The starting design is a nanobody that lies across a helix and a neighbouring strand of the 4'-phosphopantetheinyl transferase from Alkalibaculum bacchi. All structures and outcomes here are computed predictions, untested by experiment.

Target sequence: MIYRYLLPNIAEKLGARQYHLLGEKLLSLALYEEKGIVYEREDIVKNQWGKPRLKKHLHIHYNITHSNNLLMCAIADVDVGIDVEKIREFNYCAALKVCSGDELYCINNGADKDRAFFKYWTLKESYVKAIGTGISYSMKEVNFIIESNEKIYCNKSNCSFRIIEDSKDYIAAICLINY

Starting design: QVQLVESGGGLVQAGDSLRLSCAASGRSLSNSIMGWFRQALGKEREFVAVISRRGDVAYYTDSVKGRFTISRDNAKNTVYLQMNSLKPEDTAVYYCARFEIVPSPYPDERIIYAYWGQGTQVTVSS

Co-folded model of the target and the binder:
Amino acid sequence: MIYRYLLPNIAEKLGARQYHLLGEKLLSLALYEEKGIVYEREDIVKNQWGKPRLKKHLHIHYNITHSNNLLMCAIADVDVGIDVEKIREFNYCAALKVCSGDELYCINNGADKDRAFFKYWTLKESYVKAIGTGISYSMKEVNFIIESNEKIYCNKSNCSFRIIEDSKDYIAAICLINY
Amino acid sequence: QVQLVESGGGLVQAGDSLRLSCAASGRSLSNSIMGWFRQALGKEREFVAVISRRGDVAYYTDSVKGRFTISRDNAKNTVYLQMNSLKPEDTAVYYCARFEIVPSPYPDERIIYAYWGQGTQVTVSS
Repeated sequence: MIYRYLLPNIAEKLGARQYHLLGEKLLSLALYEEKGIVYEREDIVKNQWGKPRLKKHLHIHYNITHSNNLLMCAIADVDVGIDVEKIREFNYCAALKVCSGDELYCINNGADKDRAFFKYWTLKESYVKAIGTGISYSMKEVNFIIESNEKIYCNKSNCSFRIIEDSKDYIAAICLINY
Repeated sequence: QVQLVESGGGLVQAGDSLRLSCAASGRSLSNSIMGWFRQALGKEREFVAVISRRGDVAYYTDSVKGRFTISRDNAKNTVYLQMNSLKPEDTAVYYCARFEIVPSPYPDERIIYAYWGQGTQVTVSS
């Protein structure tokens, strides 16, 4: 079961640290209202890559992301990763490092190259965050074919993906891994 | 359409108590998460407290834990911040915030919008 909390425009009054802190507290209230779970800060443990878990509720998986004025959090019963990016002029050097030749071809031949790049970027980031290994994983090794925001093929098994935000200003993706 | 009006601010001495109120006009607060934020002169606005829709679970920033209590009275459409053992560092404009959860096209998704009050000044002299 996946719960996503989209907090558009909430950060325009807050600094980034306060925005992240609010996101954590809203997640805590959501877990209470959805699952009846009340927990303290000391109940949060992190793996060696910094991915947080609730030590008393290890069946609950969650991931938080934010970009500019958009905060998102996902809650699942399997490994989950979520990533959001404000659409901007993409860095071609970054695309060369993380995208396959086929993915670069799709970006370069799209009508909106920046949007296309951030679709691939957020999908790759959502996978990396779902596996929980941080920046040690090569994003070039996870590759996608995007037929639509809801129909995305990946070279990794037991994964599902969706583009959950495709607005004027933002792209966001979610990854679920059911081993 | 939705207006939040804070009251109860003022000038107090260190160690004093104050109770802030936030009254809503228009839509009921009963289906909203409520919070208090503050902004000291020249600083970014910071989180103080949030409370669940029913008022039975609350979370606080570390610097106010044990001193401040957020509560709500849904029948009066009002949220409160009881501030005890006030310090000069608590001097700020205090803002009420409303977090509305709205449906999305997907059944397992939630969208949260924030609405802010106009603020009430709290000044704590040493």

Residues are numbered sequentially along each chain, not by an antibody scheme. The binder's framework residues F37 and F47, together with F99 of CDR3, cover the target leucines L14, L21, L22 and L26. CDR2 sits farther along the helix, at target L29, Y32 and E33. CDR3 also runs beside the target's N-terminal strand, forming backbone hydrogen bonds with its R4 and L6. Salt bridges include binder D62 with target R41 and binder E109 with target R4 and R162.

## Variant 1: S52Y

With S52Y in CDR2, computed binding goes down. The serine only grazes target L29 and E33, whereas tyrosine presses against S28, L29 and Y32 and hydrogen-bonds to the L29 backbone. The pose shifts, and binder F37 and R45 lose their packing against target L14. The larger ring probably gains its contacts at the expense of the fit elsewhere, and the starting design stands.

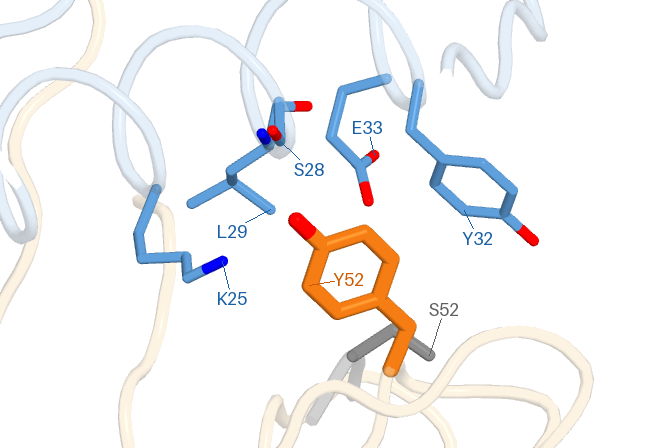
S52Y, with the old side chain in gray, the new one in orange, and target K25, S28, L29, Y32 and E33 in blue. Throughout, dashed lines are the polar contacts of just the one model drawn; some don't hold up in repeat predictions, and the text doesn't count them.

## Variant 2: V57L

V57L leaves computed binding about the same. In CDR2, leucine keeps the valine's contacts with target L29 and Y32 and also reaches V38. The extra nonpolar contact brings no evident advantage, so valine stays.

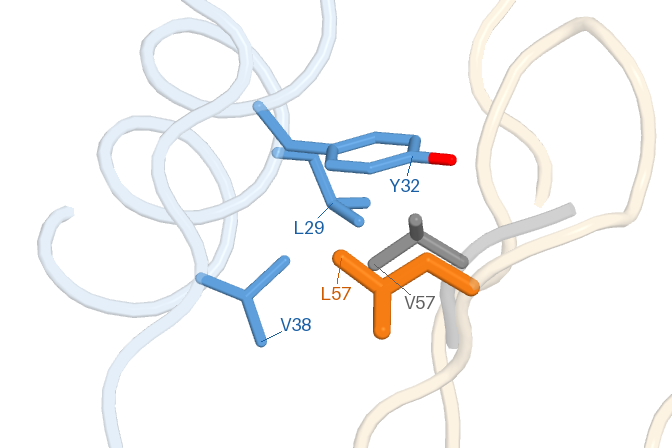
V57L beside target L29, Y32 and V38.

## Variant 3: F99W

Computed binding goes up with F99W. Both rings at this CDR3 position rest on target L22 and L26, but the broader indole plausibly covers these leucines more fully. Elsewhere, binder D108 gains a salt bridge to target R162, and binder V57 trades target L29 for V38. This becomes the best design so far.

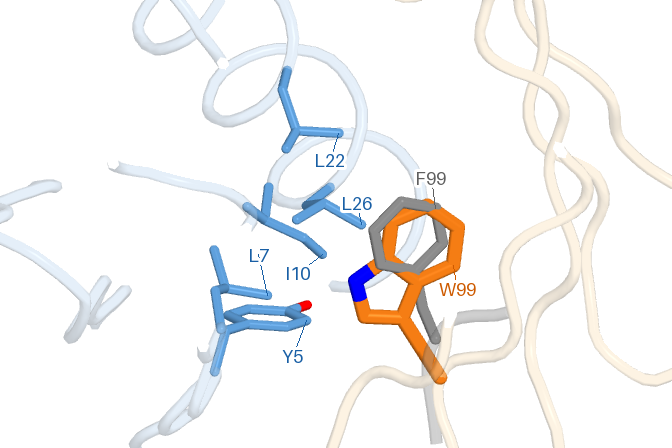
F99W among target Y5, L7, I10, L22 and L26.

## Variant 4: Y113I

Adding Y113I makes no appreciable difference to computed binding. Either side chain at this CDR3 position lies against target L6, which suggests that an aliphatic group serves that contact as well as a ring does. The substitution is not carried forward.

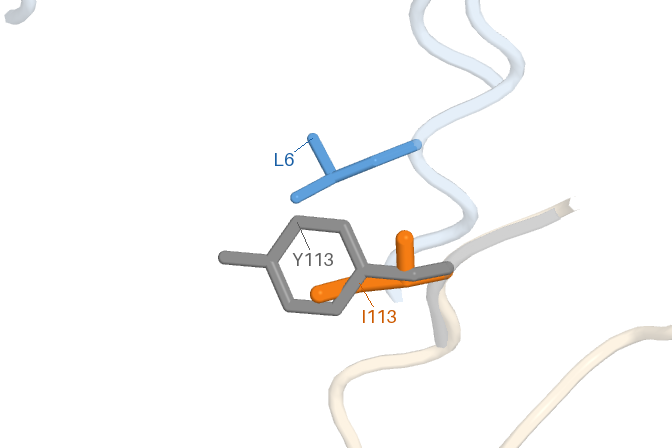
Y113I next to target L6.

## Variant 5: I112Y

With I112Y, computed binding goes up sharply. Like isoleucine, the tyrosine in CDR3 lies against target Y3 and Y5 while its backbone pairs with R4 and L6. It adds a hydrogen bond to target E33, which also gains a salt bridge from binder R110. An aromatic ring probably suits the two target tyrosines better, though this variant alone cannot separate packing from the polar gains. The best design so far now carries F99W + I112Y.

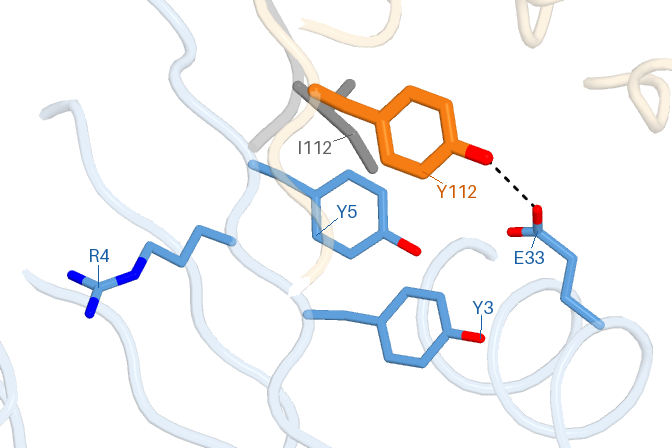
I112Y with target Y3, R4, Y5 and E33.

## Variant 6: A114Q

A114Q sends computed binding up and is kept. The contacts at this CDR3 position do not explain why, since both residues form a backbone hydrogen bond with target L6 and touch L7. Changes elsewhere are mixed: binder R54 gains a hydrogen bond to target Y32, for example, while binder W116 loses one to the backbone of target P8.

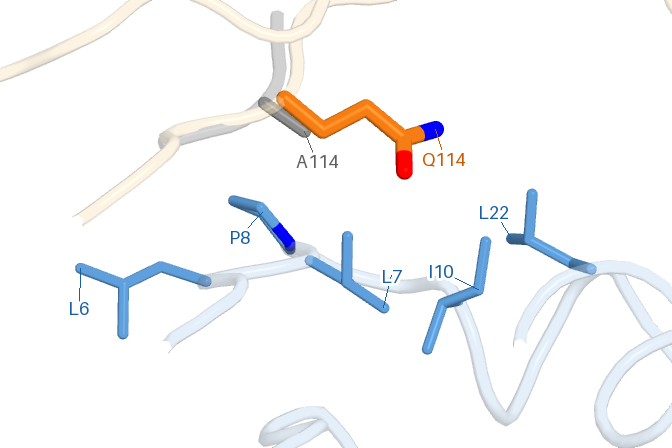
A114Q near target L6, L7, P8, I10 and L22.

## Variant 7: Y112I

On reverting with Y112I, computed binding goes down steeply. Isoleucine still touches target Y3 and Y5, but loses the hydrogen bonds to E33 and the L6 backbone. Binder I111 and Y113 also let go of target L6, and the salt bridge from binder R110 to target E33 disappears. Tyrosine, which is retained, seems to help seat this whole stretch of CDR3.

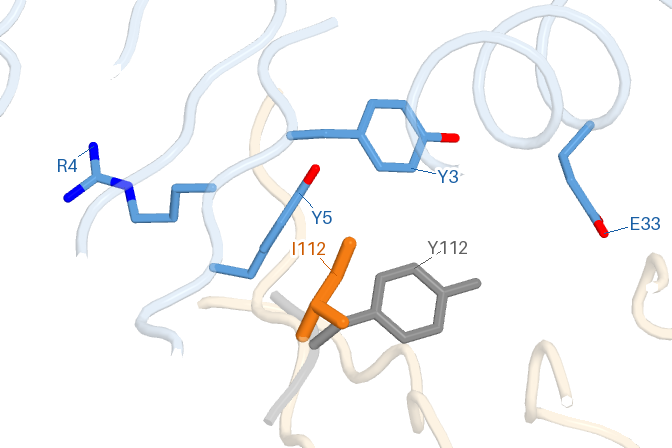
Y112I against target Y3, R4, Y5 and E33.

## Variant 8: V57F

V57F takes computed binding down. In the best design so far, this valine touches target L29, Y32 and V38, and phenylalanine keeps only the last two. Since leucine is tolerated in the starting design, the site appears to accept a modest aliphatic group more readily than a rigid ring. Valine remains.

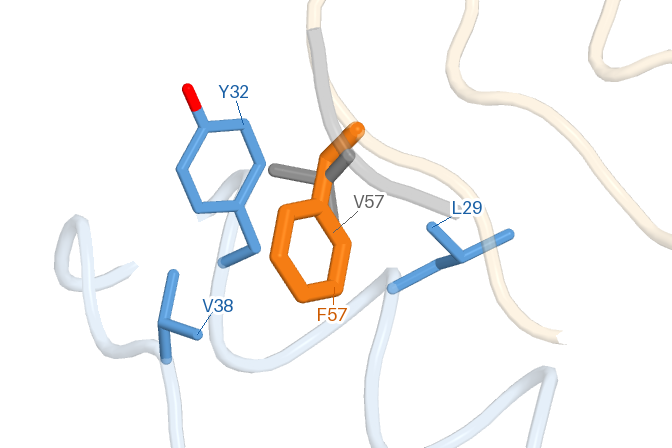
V57F alongside target L29, Y32 and V38.

## Variant 9: Y112G

Computed binding goes down with Y112G, and the variant is dropped. Glycine preserves the backbone pairing with target R4 and L6 but has no side chain to offer Y3, Y5 or E33. Binder W99 and I101 now touch target Y5. That partial compensation and the intact pairing may be why glycine costs less than isoleucine.

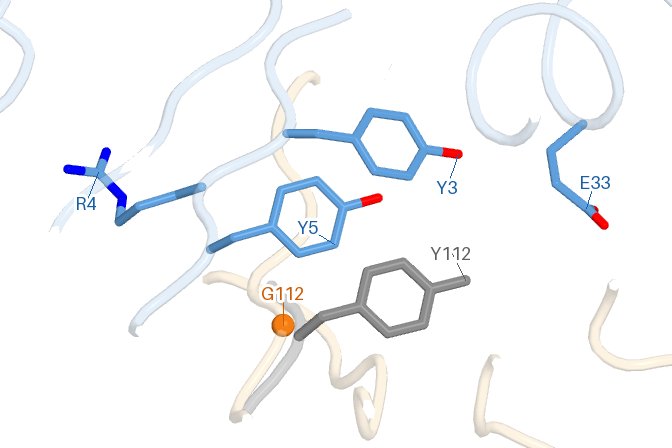
Y112G facing target Y3, R4, Y5 and E33.

## Variant 10: Y112K

Y112K drives computed binding far down. Lysine might seem a natural partner for target E33, yet it forms no salt bridge there and keeps only the contact with Y3 and the backbone bond to R4. Binder R110 loses its own bridge to target E33. A flexible, charged chain appears to be a poor substitute for the ring, so tyrosine stays.

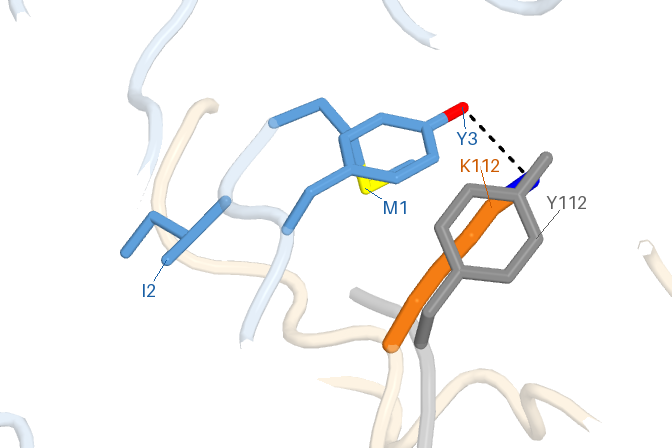
Y112K with target M1, I2 and Y3, the old binder laid onto the new pose.

## Variant 11: I33Y

When I33Y is introduced in CDR1, computed binding goes down. Tyrosine keeps the isoleucine's contact with target L29, reaches Y5 and hydrogen-bonds to E33, while binder V57 loses its contact with target L29. These changes offer no clear explanation, although the ring may crowd target residues that binder Y112 already engages. The substitution is set aside.

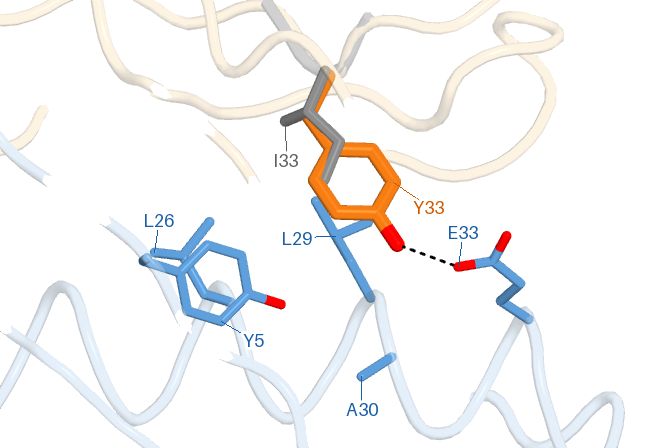
Binder I33Y among target Y5, L26, A30, L29 and E33.

## Variant 12: Y112H

With Y112H, computed binding goes down a long way. Histidine holds none of the tyrosine's contacts steadily, not even the backbone pairing. Binder R110 also loses target E33, and binder I111 loses target L6. Aromaticity alone seems insufficient when the ring is smaller and more polar, and the variant is discarded.

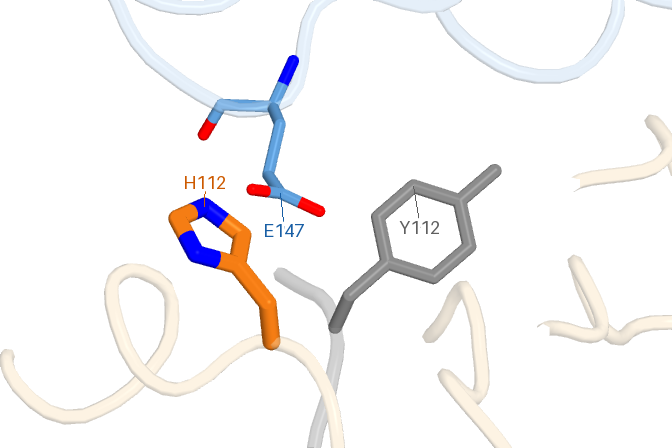
Y112H with target E147, the old binder superimposed on the new pose.

## Variant 13: R110L

Computed binding goes down heavily with R110L. Leucine preserves this CDR3 position's backbone bonds to target I2 and R4 and its packing against Y3. It cannot form the salt bridge to target E33, however, and binder Y112 loses its hydrogen bond to that glutamate too. This points to the charged end of arginine as an important contributor, and arginine is kept.

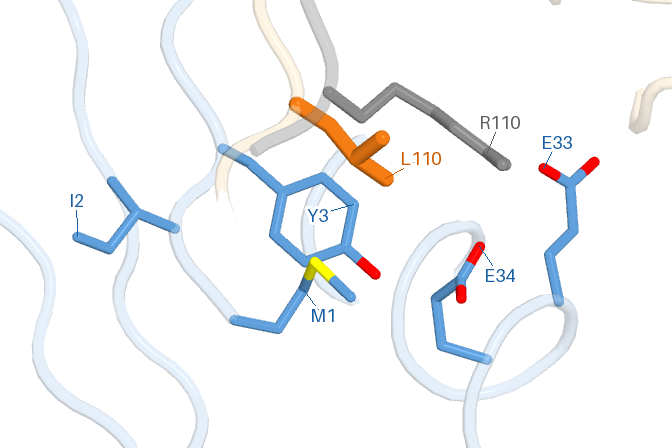
R110L near target M1, I2, Y3, E33 and E34.

## Variant 14: R110E

The charge reversal R110E sends computed binding far down and is not adopted. The variant's position on the target is too uncertain for its contacts to be read. Repulsion is a plausible cause, since a carboxylate replaces the positive group that pairs with target E33, next to the acidic E34.

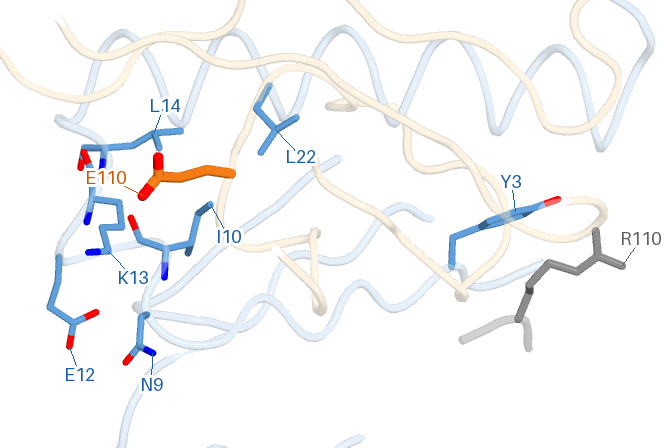
R110E laid onto the earlier design's pose, with target Y3, N9, I10, E12, K13, L14 and L22.

## Variant 15: R53H

After R53H, computed binding holds about level. The CDR2 arginine forms a salt bridge with target E33, which histidine scarcely reaches. Binder R53 therefore seems much more dispensable than binder R110, although they share a partner. With nothing gained, the best design so far is unchanged.

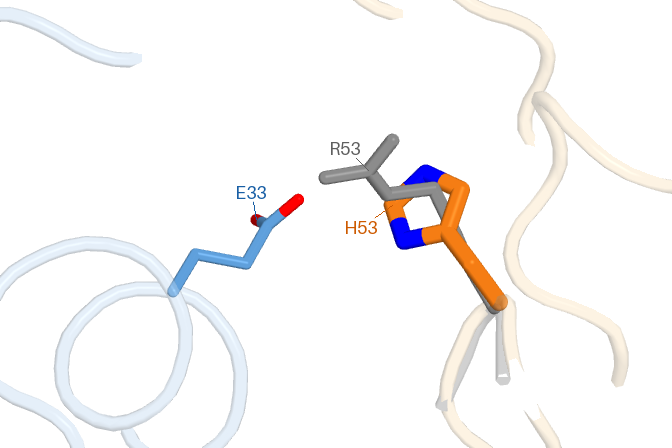
R53H beside target E33.

## Variant 16: D56N

D56N has little effect on computed binding. Asparagine, like aspartate, rests against target Y32 and hydrogen-bonds to it, so this CDR2 contact apparently needs no charge. Binder R54 loses its bond to the same tyrosine at no evident cost. Aspartate stays.

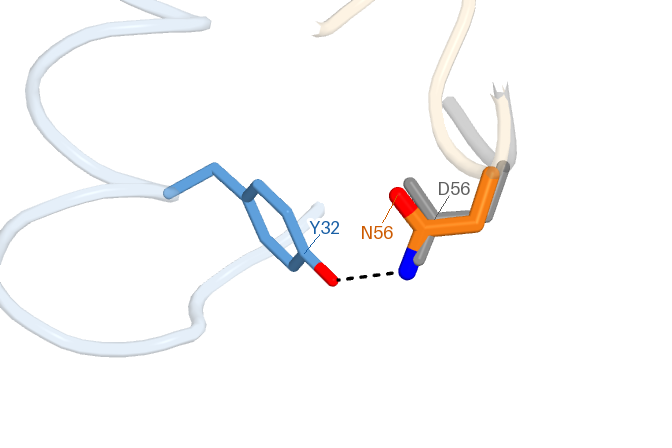
D56N next to target Y32.

## Variant 17: Y112F

Computed binding is essentially unchanged by Y112F. Phenylalanine keeps the packing against target Y3 and Y5 and both backbone pairings, but lacks the hydroxyl that bonds to E33. Binder R110 moves its salt bridge from target E33 to E34 and gains a hydrogen bond to target Y3. The six-membered ring thus appears to supply most of the benefit of tyrosine, which remains in place.

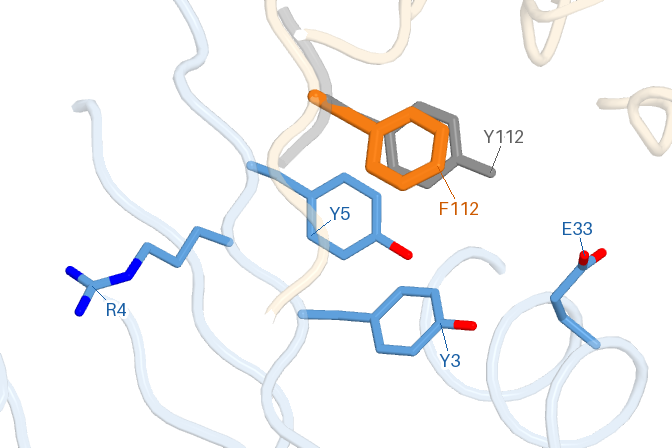
Y112F with target Y3, R4, Y5 and E33.

## Variant 18: Q114E

Q114E leaves computed binding roughly where it is. Glutamate retains the backbone bond to target L6 and the contact with L7, adds contacts with P8 and N9, and hydrogen-bonds to the N9 backbone. Binder R45 meanwhile loses a backbone bond to target K13, which may offset the gains. Glutamine is retained.

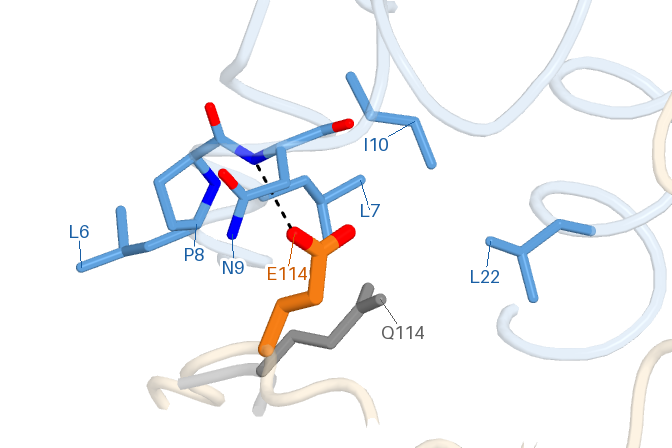
Q114E along target L6, L7, P8, N9, I10 and L22.

## What the target wants from a binder

The best design overall is F99W + I112Y + A114Q. Its computed binding is far above that of the starting design, and its interface is predicted with confidence.

Final design: QVQLVESGGGLVQAGDSLRLSCAASGRSLSNSIMGWFRQALGKEREFVAVISRRGDVAYYTDSVKGRFTISRDNAKNTVYLQMNSLKPEDTAVYYCARWEIVPSPYPDERIYYQYWGQGTQVTVSS

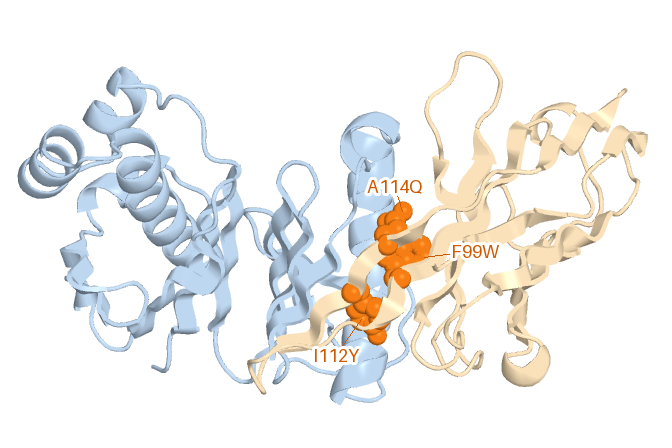
The final complex, with the target in pale blue, the binder in pale orange and the side chains that differ from the start as orange spheres.

The predictions favor a CDR3 that pairs its backbone with target I2, R4 and L6, supported by two side chains in particular. Binder position 112 does best with tyrosine or phenylalanine against target Y3 and Y5. Glycine there lowers computed binding, and isoleucine, lysine and histidine lower it greatly. Binder position 110 favors arginine within reach of target E33 or E34, with leucine and glutamate both to be avoided.

On the helix, the predictions prefer tryptophan to phenylalanine at binder position 99, over target L22 and L26. Back beside the strand, glutamine at binder 114 outperforms alanine for reasons the contacts leave open, and glutamate does about as well. Binder positions 53, 56 and 113 each tolerate the one replacement tried, while the framework contacts remain untested.

Around target L29, the predictions favor keeping the binder's side chains compact: isoleucine at 33, serine at 52, and valine or leucine at 57. The aromatic ring tried at each of these positions lowers computed binding, even where it adds contacts.